Side-chain replacements in a nanobody designed against a YCII-related protein

A histidine, the last in a close-set cluster along one helix, offers a binder both a flat ring to lie against and nitrogens for hydrogen bonding. It belongs to the target, a bacterial YCII-related domain-containing protein, and the binder is a 125-residue nanobody. All structures and effects on binding described here are predictions from evaluating modelled interfaces, not measurements.

Target sequence: MEKLKLIWDFRGPDSEKIALHHEIHLKEYASAKGLNAPLTGVESQSEDFALAYLVVDKDAMKPVRDDLKPHRGQLFT

Starting nanobody: EVQLVESGGGLVQPGGSLRLSCAASGVTFDILFMGWFRQAPGKGREFVATHLSSTTFTRTNYADSVKGRFTISRDNAGNSVYLQMNSLRAEDTAVYYCLFVLISPDPEVGAQLYWGQGTQVTVSS

In silico complex, binder last:
């Protein structure tokens, strides 16, 4: 199954801390919705920029997008 | 322009209760989540509670140190978030900040973080 990495970008002071907390939301969401083999994580890009992500199957993307409104998505390999 | 107004802090004895309120105005984007963080003297800002604000998925989270004592809630009709703090302890003494995280559809902007000015909570015998 083709997978997509859905990304939330957090900018400004405390961005990493807030991204880490949003990853907790993403883990709980994935479990509650029974997503297939989900992956989550956080990447700190700089002092004032971090992102959180959730990897989903392509056919699950639309419901997740509508529920949680990620800023962007990438093909996951 | 988003503006946050916090209230409800004060001085209370151990075992007492306080209710914090935070009202947002000027909110023009969807709210991803709202929450409360706190900062004790000489320490970094730490997570207390959050409320994930999706119309189709609702979840609250608490720091282990406050579970069972604090309750986060929101106003269904407005952009307000509350923190009911019961069984207060000396270690709860801190400045409490409300947080609104708004979701912009533009990825160049990203999530917009709005912090309140802080309200002091002091628990002292």
């Amino acid at each position: 199954m083709e997978k997509l990495k859905l990304i939330w970008d957090f900018r400004g002071p405390d961005s990493e801390k807030i991204a880490l907390h949003h990853e907790i939301h993403l883990k709980e969401y994935a479990s509650a919705k029974g997503l297939n083999a989900p992956l989550t994580g956080v990447e700190s890009q700089s002092e004032d920029f971090a992102l959180a992500y959730l990897v989903v199957d392509k056919d699950a993307m639309k419901p997740v997008r509508d529920d949680l409104k990620p800023h962007r998505g990438q093909l996951f390999t | 322009e988003v503006q946050l107004v916090e209230s409800g802090g004060g001085l209370v004895q151990p075992g007492g209760s306080l209710r914090l309120s935070c009202a947002a105005s000027g909110v023009t984007f969807d709210i991803l989540f709202m929450g409360w963080f706190r900062q004790a003297p000489g320490k970094g800002r730490e997570f207390v509670a959050t409320h994930l604000s999706s119309t189709t998925f609702t979840r609250t989270n608490y720091a282990d140190s406050v579970k069972g004592r604090f309750t986060i809630s929101r106003d269904n009709a407005g952009n307000s978030v509350y923190l009911q703090m019961n069984s207060l302890r000396a270690e709860d003494t801190a400045v409490y900040y409300c947080l609104f995280v708004l979701i912009s559809p533009d990825p160049e902007v990203g999530a917009q973080l709005y912090w309140g000015q802080g309200t002091q909570v002091t628990v002292s015998s």

Numbering is sequential along each chain and follows no antibody scheme. The histidine is target His25, which initially meets nanobody Phe33 in the CDR1 loop and Thr50 and Leu52 in CDR2. CDR3 lies along the target's strands. Replacements are always in the nanobody, and each design is made from, and compared with, the best design so far.

The first design has tyrosine in place of Asp30, which forms a salt bridge with target Lys69, and lysine in place of Thr56, which hydrogen-bonds to target Asp67. Looking at this pair, the predicted binding verdict is neutral, and the starting design is kept. Both new side chains rest against the same partners without the polar bonds, so packing may roughly compensate.

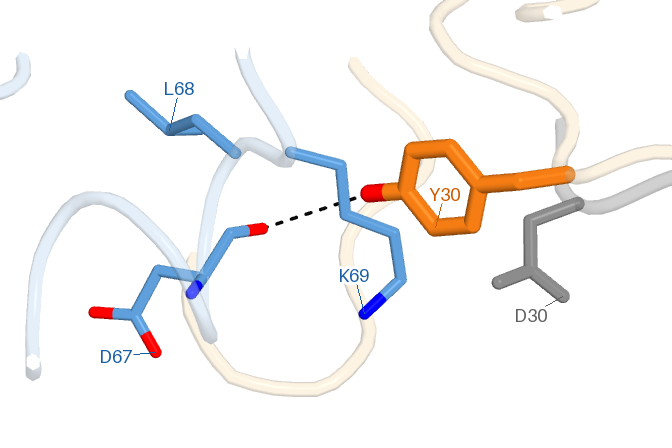
Tyrosine in place of Asp30 near target Asp67, Leu68 and Lys69, with the old side chain gray, the new one orange and target residues blue. The close-ups each come from a single predicted structure, whose polar contacts are dashed; the text follows the consensus of the predictions, so the two can differ.

Glutamine in place of Ala111 alters a CDR3 residue that touches target Phe10 and makes backbone hydrogen bonds with Asp9 and His71. When it is introduced, the modelled complex is weaker, and it is dropped. Gln111 reaches target Trp8 but loses the His71 bond, and nanobody Ile103 also leaves His71. A long polar side chain may sit poorly on this aromatic patch.

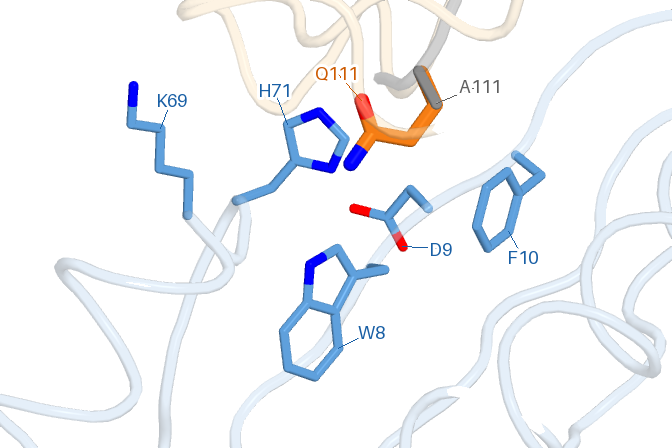
Glutamine in place of Ala111 near target Trp8, Asp9, Phe10 and His71.

Proline in place of Ala111 changes the same contact with target Asp9, Phe10 and His71. It improves predicted binding and is carried forward. Pro111 gives up both backbone bonds and lies against target Trp8 and Phe10. Since glutamine also reaches Trp8, the advantage probably comes from a compact nonpolar ring that suits aromatic neighbors and stiffens the loop.

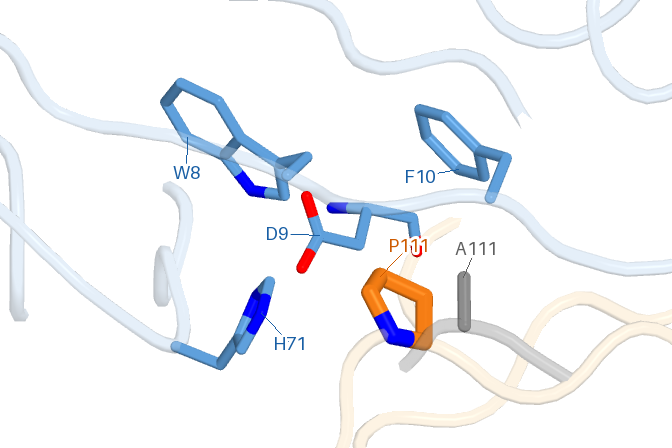
Proline in place of Ala111 near target Trp8, Asp9, Phe10 and His71.

Next is tyrosine in place of Gly110, a CDR3 residue that only grazes target Asp9 and His71. The predicted verdict is strongly unfavorable, and glycine stays. Tyr110 contacts target Asp9, Arg11 and His71 and hydrogen-bonds to Arg11, but Pro111 comes away from Trp8 and Phe10. The added bulk appears to displace the loop.

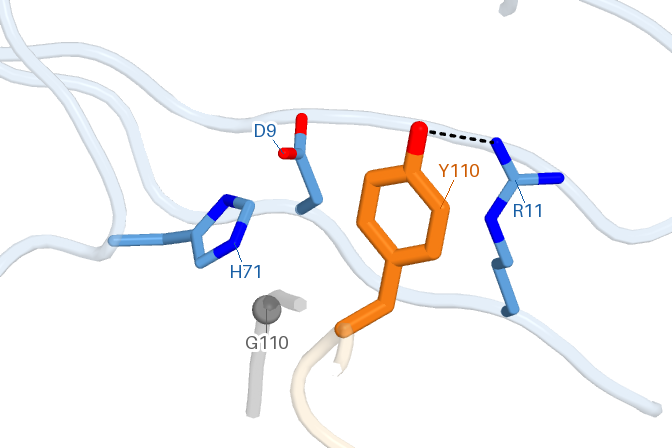
Tyrosine in place of Gly110 near target Asp9, Arg11 and His71.

Asparagine in place of Thr50 alters a CDR2 residue hydrogen-bonded to target His21 and His25. When it is introduced, the complex is predicted to be much weaker, and the replacement is discarded. No reliable binding arrangement emerges, so contacts cannot explain the result. Threonine's short, branched shape may fit between the histidines where an amide does not.

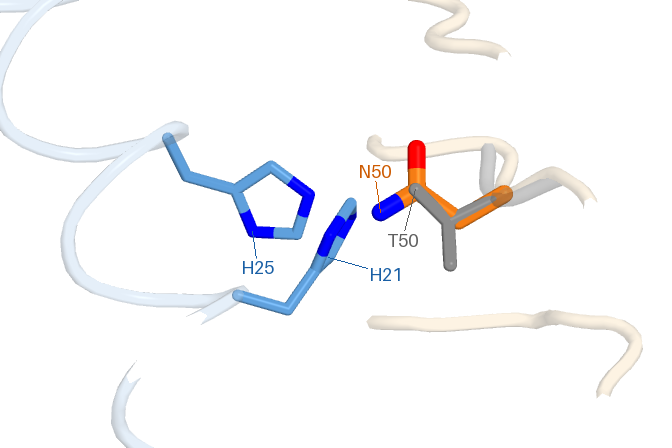
Asparagine in place of Thr50, laid onto the earlier design's pose, near target His21 and His25.

Tryptophan in place of Leu32 enlarges a CDR1 side chain that now rests on target His22. It greatly weakens predicted binding and is not kept. The nanobody's placement becomes uncertain, and one plausible reading is that the indole is too large for the space.

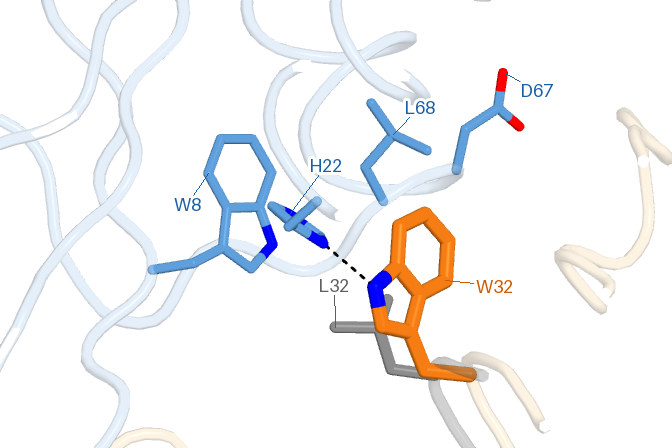
Tryptophan in place of Leu32 near target Trp8, His22, Asp67 and Leu68.

Phenylalanine in place of Gly110 returns to the light contact with target Asp9 and His71. The computed binding verdict is strongly unfavorable, and glycine again stays. Phe110 meets target Asp9, Arg11 and His71, while Pro111 loses Trp8. Both aromatic replacements fare badly, which points to bulk or the loss of glycine's backbone freedom more than to tyrosine's hydroxyl.

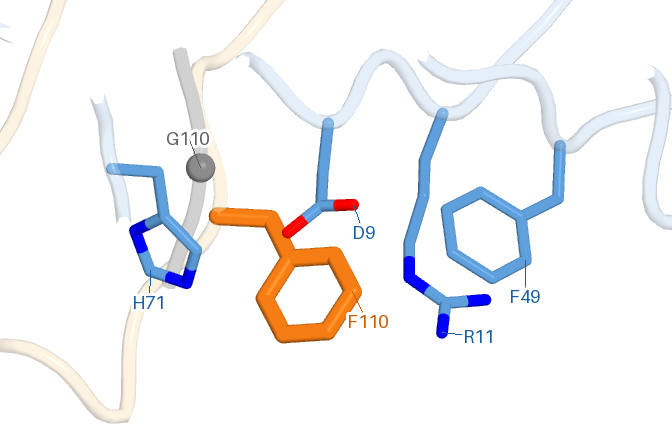
Phenylalanine in place of Gly110 near target Asp9, Arg11, Phe49 and His71.

Another design combines methionine in place of Phe33, which lies against target His22 and His25, with serine in place of Thr56, bonded to target Asp67. With both introduced, the modelled complex is weaker, and neither is retained. Ser56 keeps its bond, but Met33 only brushes target Ile18 and the two histidines, and Thr50 loses His21. Loss of ring packing is a likely cause, although the replacements are not separated.

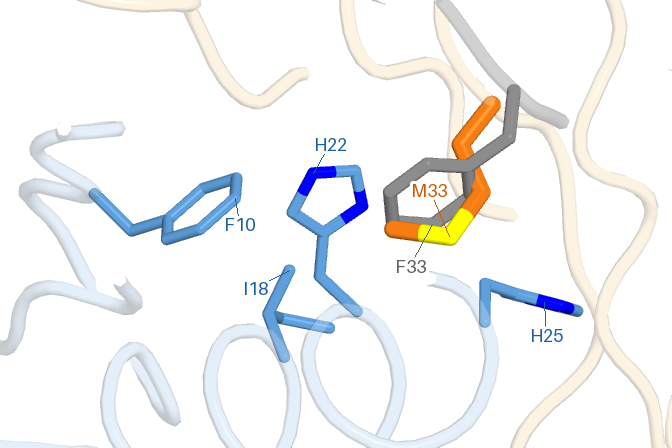
Methionine in place of Phe33 near target Phe10, Ile18, His22 and His25.

Phenylalanine in place of Leu52 changes a CDR2 residue that touches target His25. It improves predicted binding, giving a new best design so far. Phe52 spans target His22, His25 and Leu68, while nanobody Leu32 gains Trp8 and Phe10. The broader nonpolar ring seems to fill this space well enough to outweigh Thr50 losing target His21 and Arg59 losing a salt bridge to target Glu28.

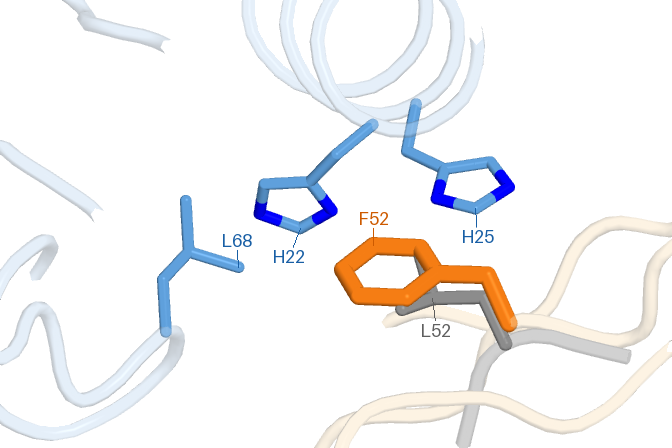
Phenylalanine in place of Leu52 near target His22, His25 and Leu68.

Histidine in place of Phe52 puts a different ring against target His22, His25 and Leu68. The predicted verdict is strongly unfavorable, so phenylalanine remains. His52 keeps only target His25, from which nanobody Phe33 and Thr50 both withdraw. Aromaticity alone seems insufficient, and the position probably needs a hydrophobic surface.

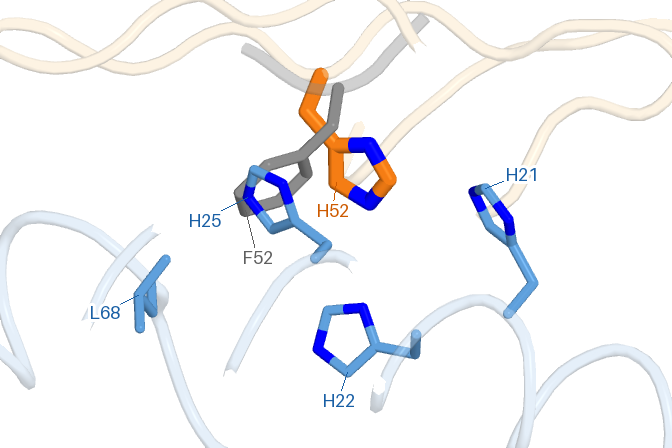
Histidine in place of Phe52 near target His21, His22, His25 and Leu68.

Threonine in place of Ser54 and lysine in place of Thr55 alter adjacent CDR2 residues, both hydrogen-bonded to target Asp67, the latter through its backbone. When they are introduced, the predicted complex is tighter, and both are carried forward. Thr54 preserves serine's contacts, Lys55 hardly meets Asp67, and nanobody Phe33 gains target Phe10. These contacts do not clearly explain the gain. A firmer loop or a positive charge near the aspartate could contribute, but neither replacement can be credited alone.

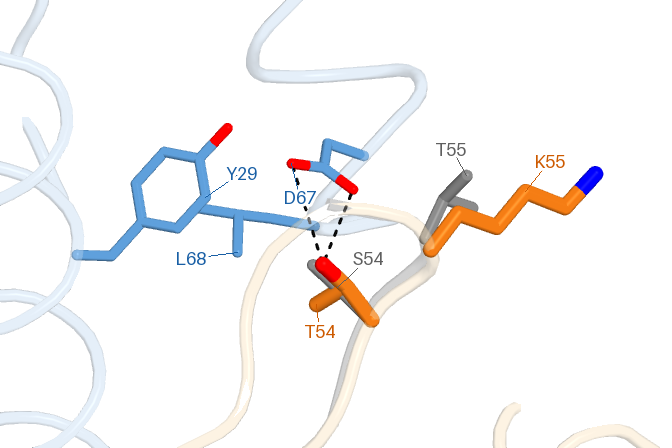
Threonine in place of Ser54 and lysine in place of Thr55 near target Tyr29, Asp67 and Leu68.

Serine in place of Phe52, which covers target His22, His25 and Leu68, is paired with histidine in place of Gly110, which skims target Asp9 and His71. The pair greatly weakens predicted binding and is discarded. No dependable pose is obtained. Either could be responsible, given the earlier results for a polar residue at 52 and for rings at 110.

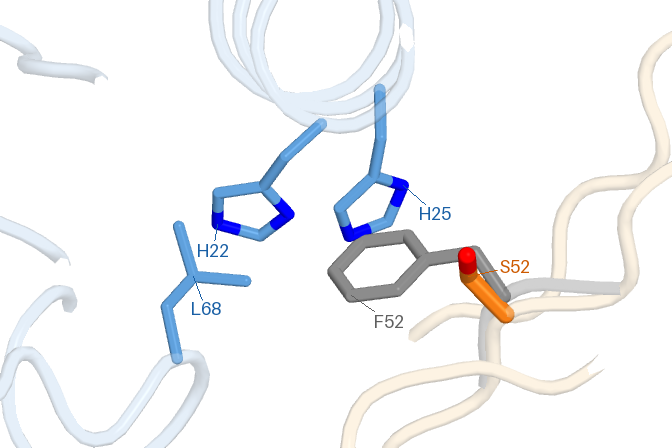
Serine in place of Phe52 near target His22, His25 and Leu68.

Lysine in place of Thr54, which bonds to target Asp67, comes with isoleucine in place of Val101, a CDR3 residue in slight contact with target Phe10. The computed verdict on binding is strongly unfavorable, and neither is kept. The model finds no trustworthy arrangement. Crowding at either position is possible, but the cause is unresolved.

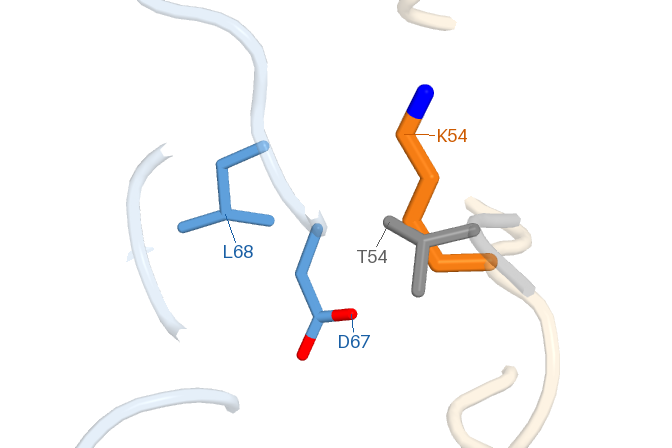
Lysine in place of Thr54 near target Asp67 and Leu68.

Methionine in place of Val109 changes a CDR3 residue whose backbone hydrogen-bonds to target His71. When it is introduced, the modelled complex is essentially no different, and valine is retained. Met109 keeps only a faint contact with His71, suggesting that this position contributes little.

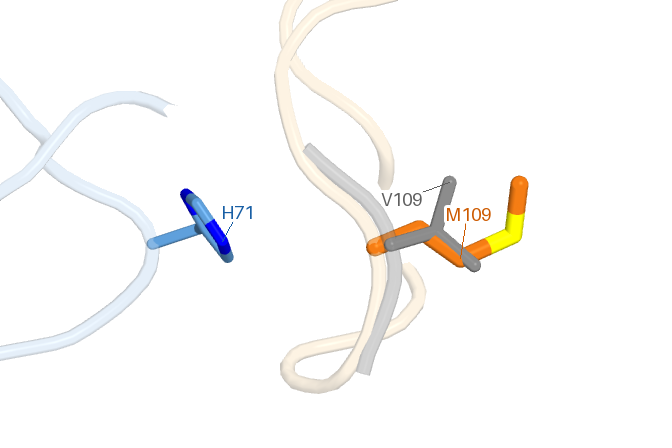
Methionine in place of Val109 near target His71.

Asparagine in place of Leu32 alters a side chain now seated on target Trp8, Phe10 and His22. It weakens predicted binding and is dropped. Asn32 leaves these rings and just grazes target Asp67 and Leu68. Taken with the tryptophan result, this suggests a need for a medium-sized hydrophobic residue.

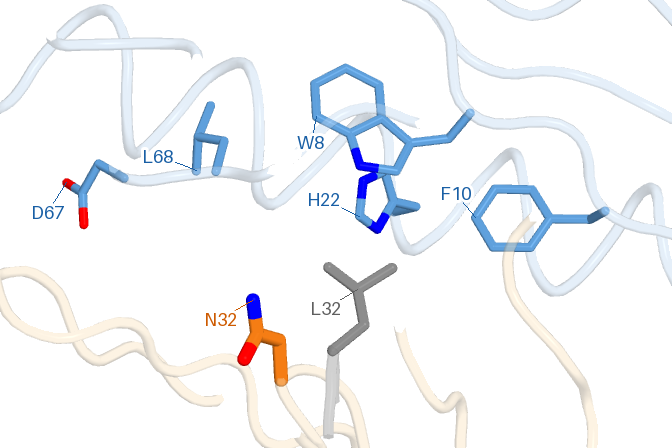
Asparagine in place of Leu32 near target Trp8, Phe10, His22, Asp67 and Leu68.

Glycine in place of Thr54, bonded to target Asp67, accompanies proline in place of Glu108, a CDR3 residue now at the edge of target His71. The predicted verdict is strongly unfavorable, and both are set aside. Pro108 makes a backbone bond to His71, but Gly54 loses the Asp67 bond, and nanobody Leu32 and Phe33 come off target Phe10. A lost anchor or a reshaped CDR3 could account for this.

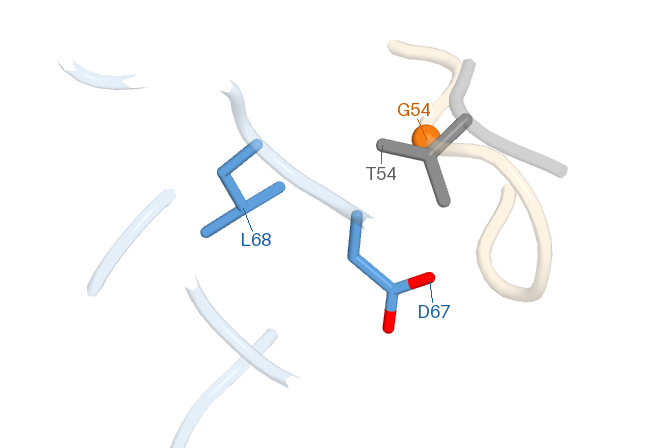
Glycine in place of Thr54 near target Asp67 and Leu68.

Serine in place of Thr56, now hydrogen-bonded to target Lys33 and Asp67, is combined with proline in place of Ile103, which rests on target Lys69. With both introduced, the predicted complex is weaker, and neither is adopted. Ser56 keeps the bonds but loses packing against Asp67. Pro103 has no lasting target contact, and nanobody Asp30 loses its salt bridge to Lys69. Either loss of packing may matter.

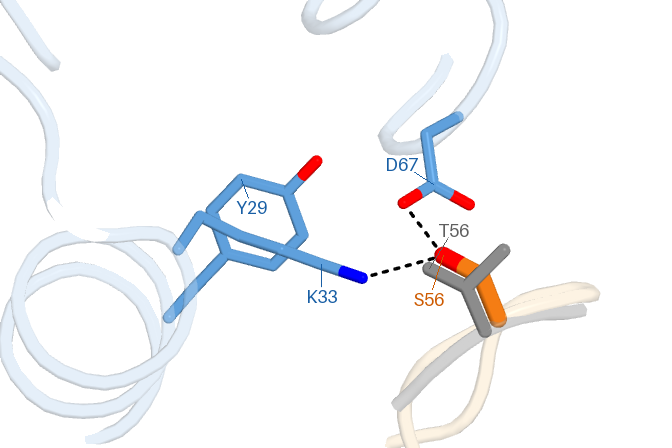
Serine in place of Thr56 near target Tyr29, Lys33 and Asp67.

Tyrosine in place of Thr56, with its bonds to target Lys33 and Asp67, is paired with serine in place of Pro111, which lies on target Trp8 and Phe10. The pair weakens predicted binding and is not retained. Tyr56 loses the side-chain bonds, while Ser111 hydrogen-bonds to the backbone of target Asp9 but leaves Trp8. The new bonds apparently do not repay these losses, whose separate shares are unknown.

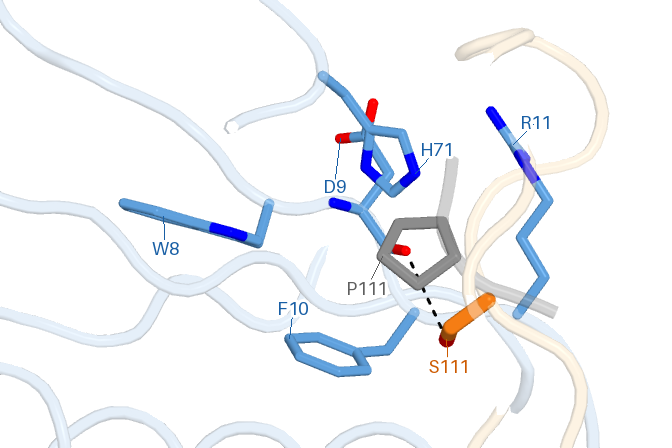
Serine in place of Pro111 near target Trp8, Asp9, Phe10, Arg11 and His71.

The best design overall carries phenylalanine in place of Leu52, threonine in place of Ser54, lysine in place of Thr55 and proline in place of Ala111. It is predicted to bind far better than the starting design, with a confidently modelled interface.

Best design: EVQLVESGGGLVQPGGSLRLSCAASGVTFDILFMGWFRQAPGKGREFVATHFSTKTFTRTNYADSVKGRFTISRDNAGNSVYLQMNSLRAEDTAVYYCLFVLISPDPEVGPQLYWGQGTQVTVSS

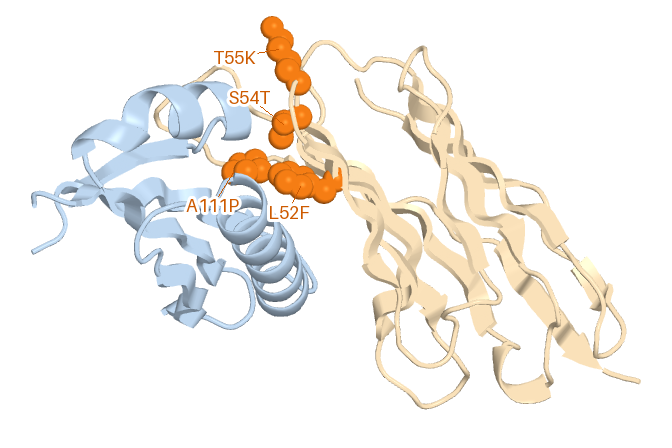
The whole final complex, with the target pale blue, the nanobody pale orange and the side chains that differ from the start as orange spheres.

For this target, the predictions favor well-fitted nonpolar side chains over its aromatic residues. Nanobody Phe52 covers target His22, His25 and Leu68, with Phe33 alongside, while the medium-sized Leu32 and compact Pro111 lie on target Trp8 and Phe10. Short hydroxyl side chains appear to suit the polar contacts, with Thr50 at target His25 and Thr54 and Thr56 at target Asp67, although positions 54 and 56 are only varied in combination. Framework residues around target Asp14, Ile18, His21 and Glu28 complete the interface but are untested.

The predictions argue against aromatic rings at nanobody position 110, tryptophan or asparagine at 32, asparagine at 50, histidine at 52 and glutamine at 111. They generally disfavor new contacts that come at the expense of the existing packing on the target's rings.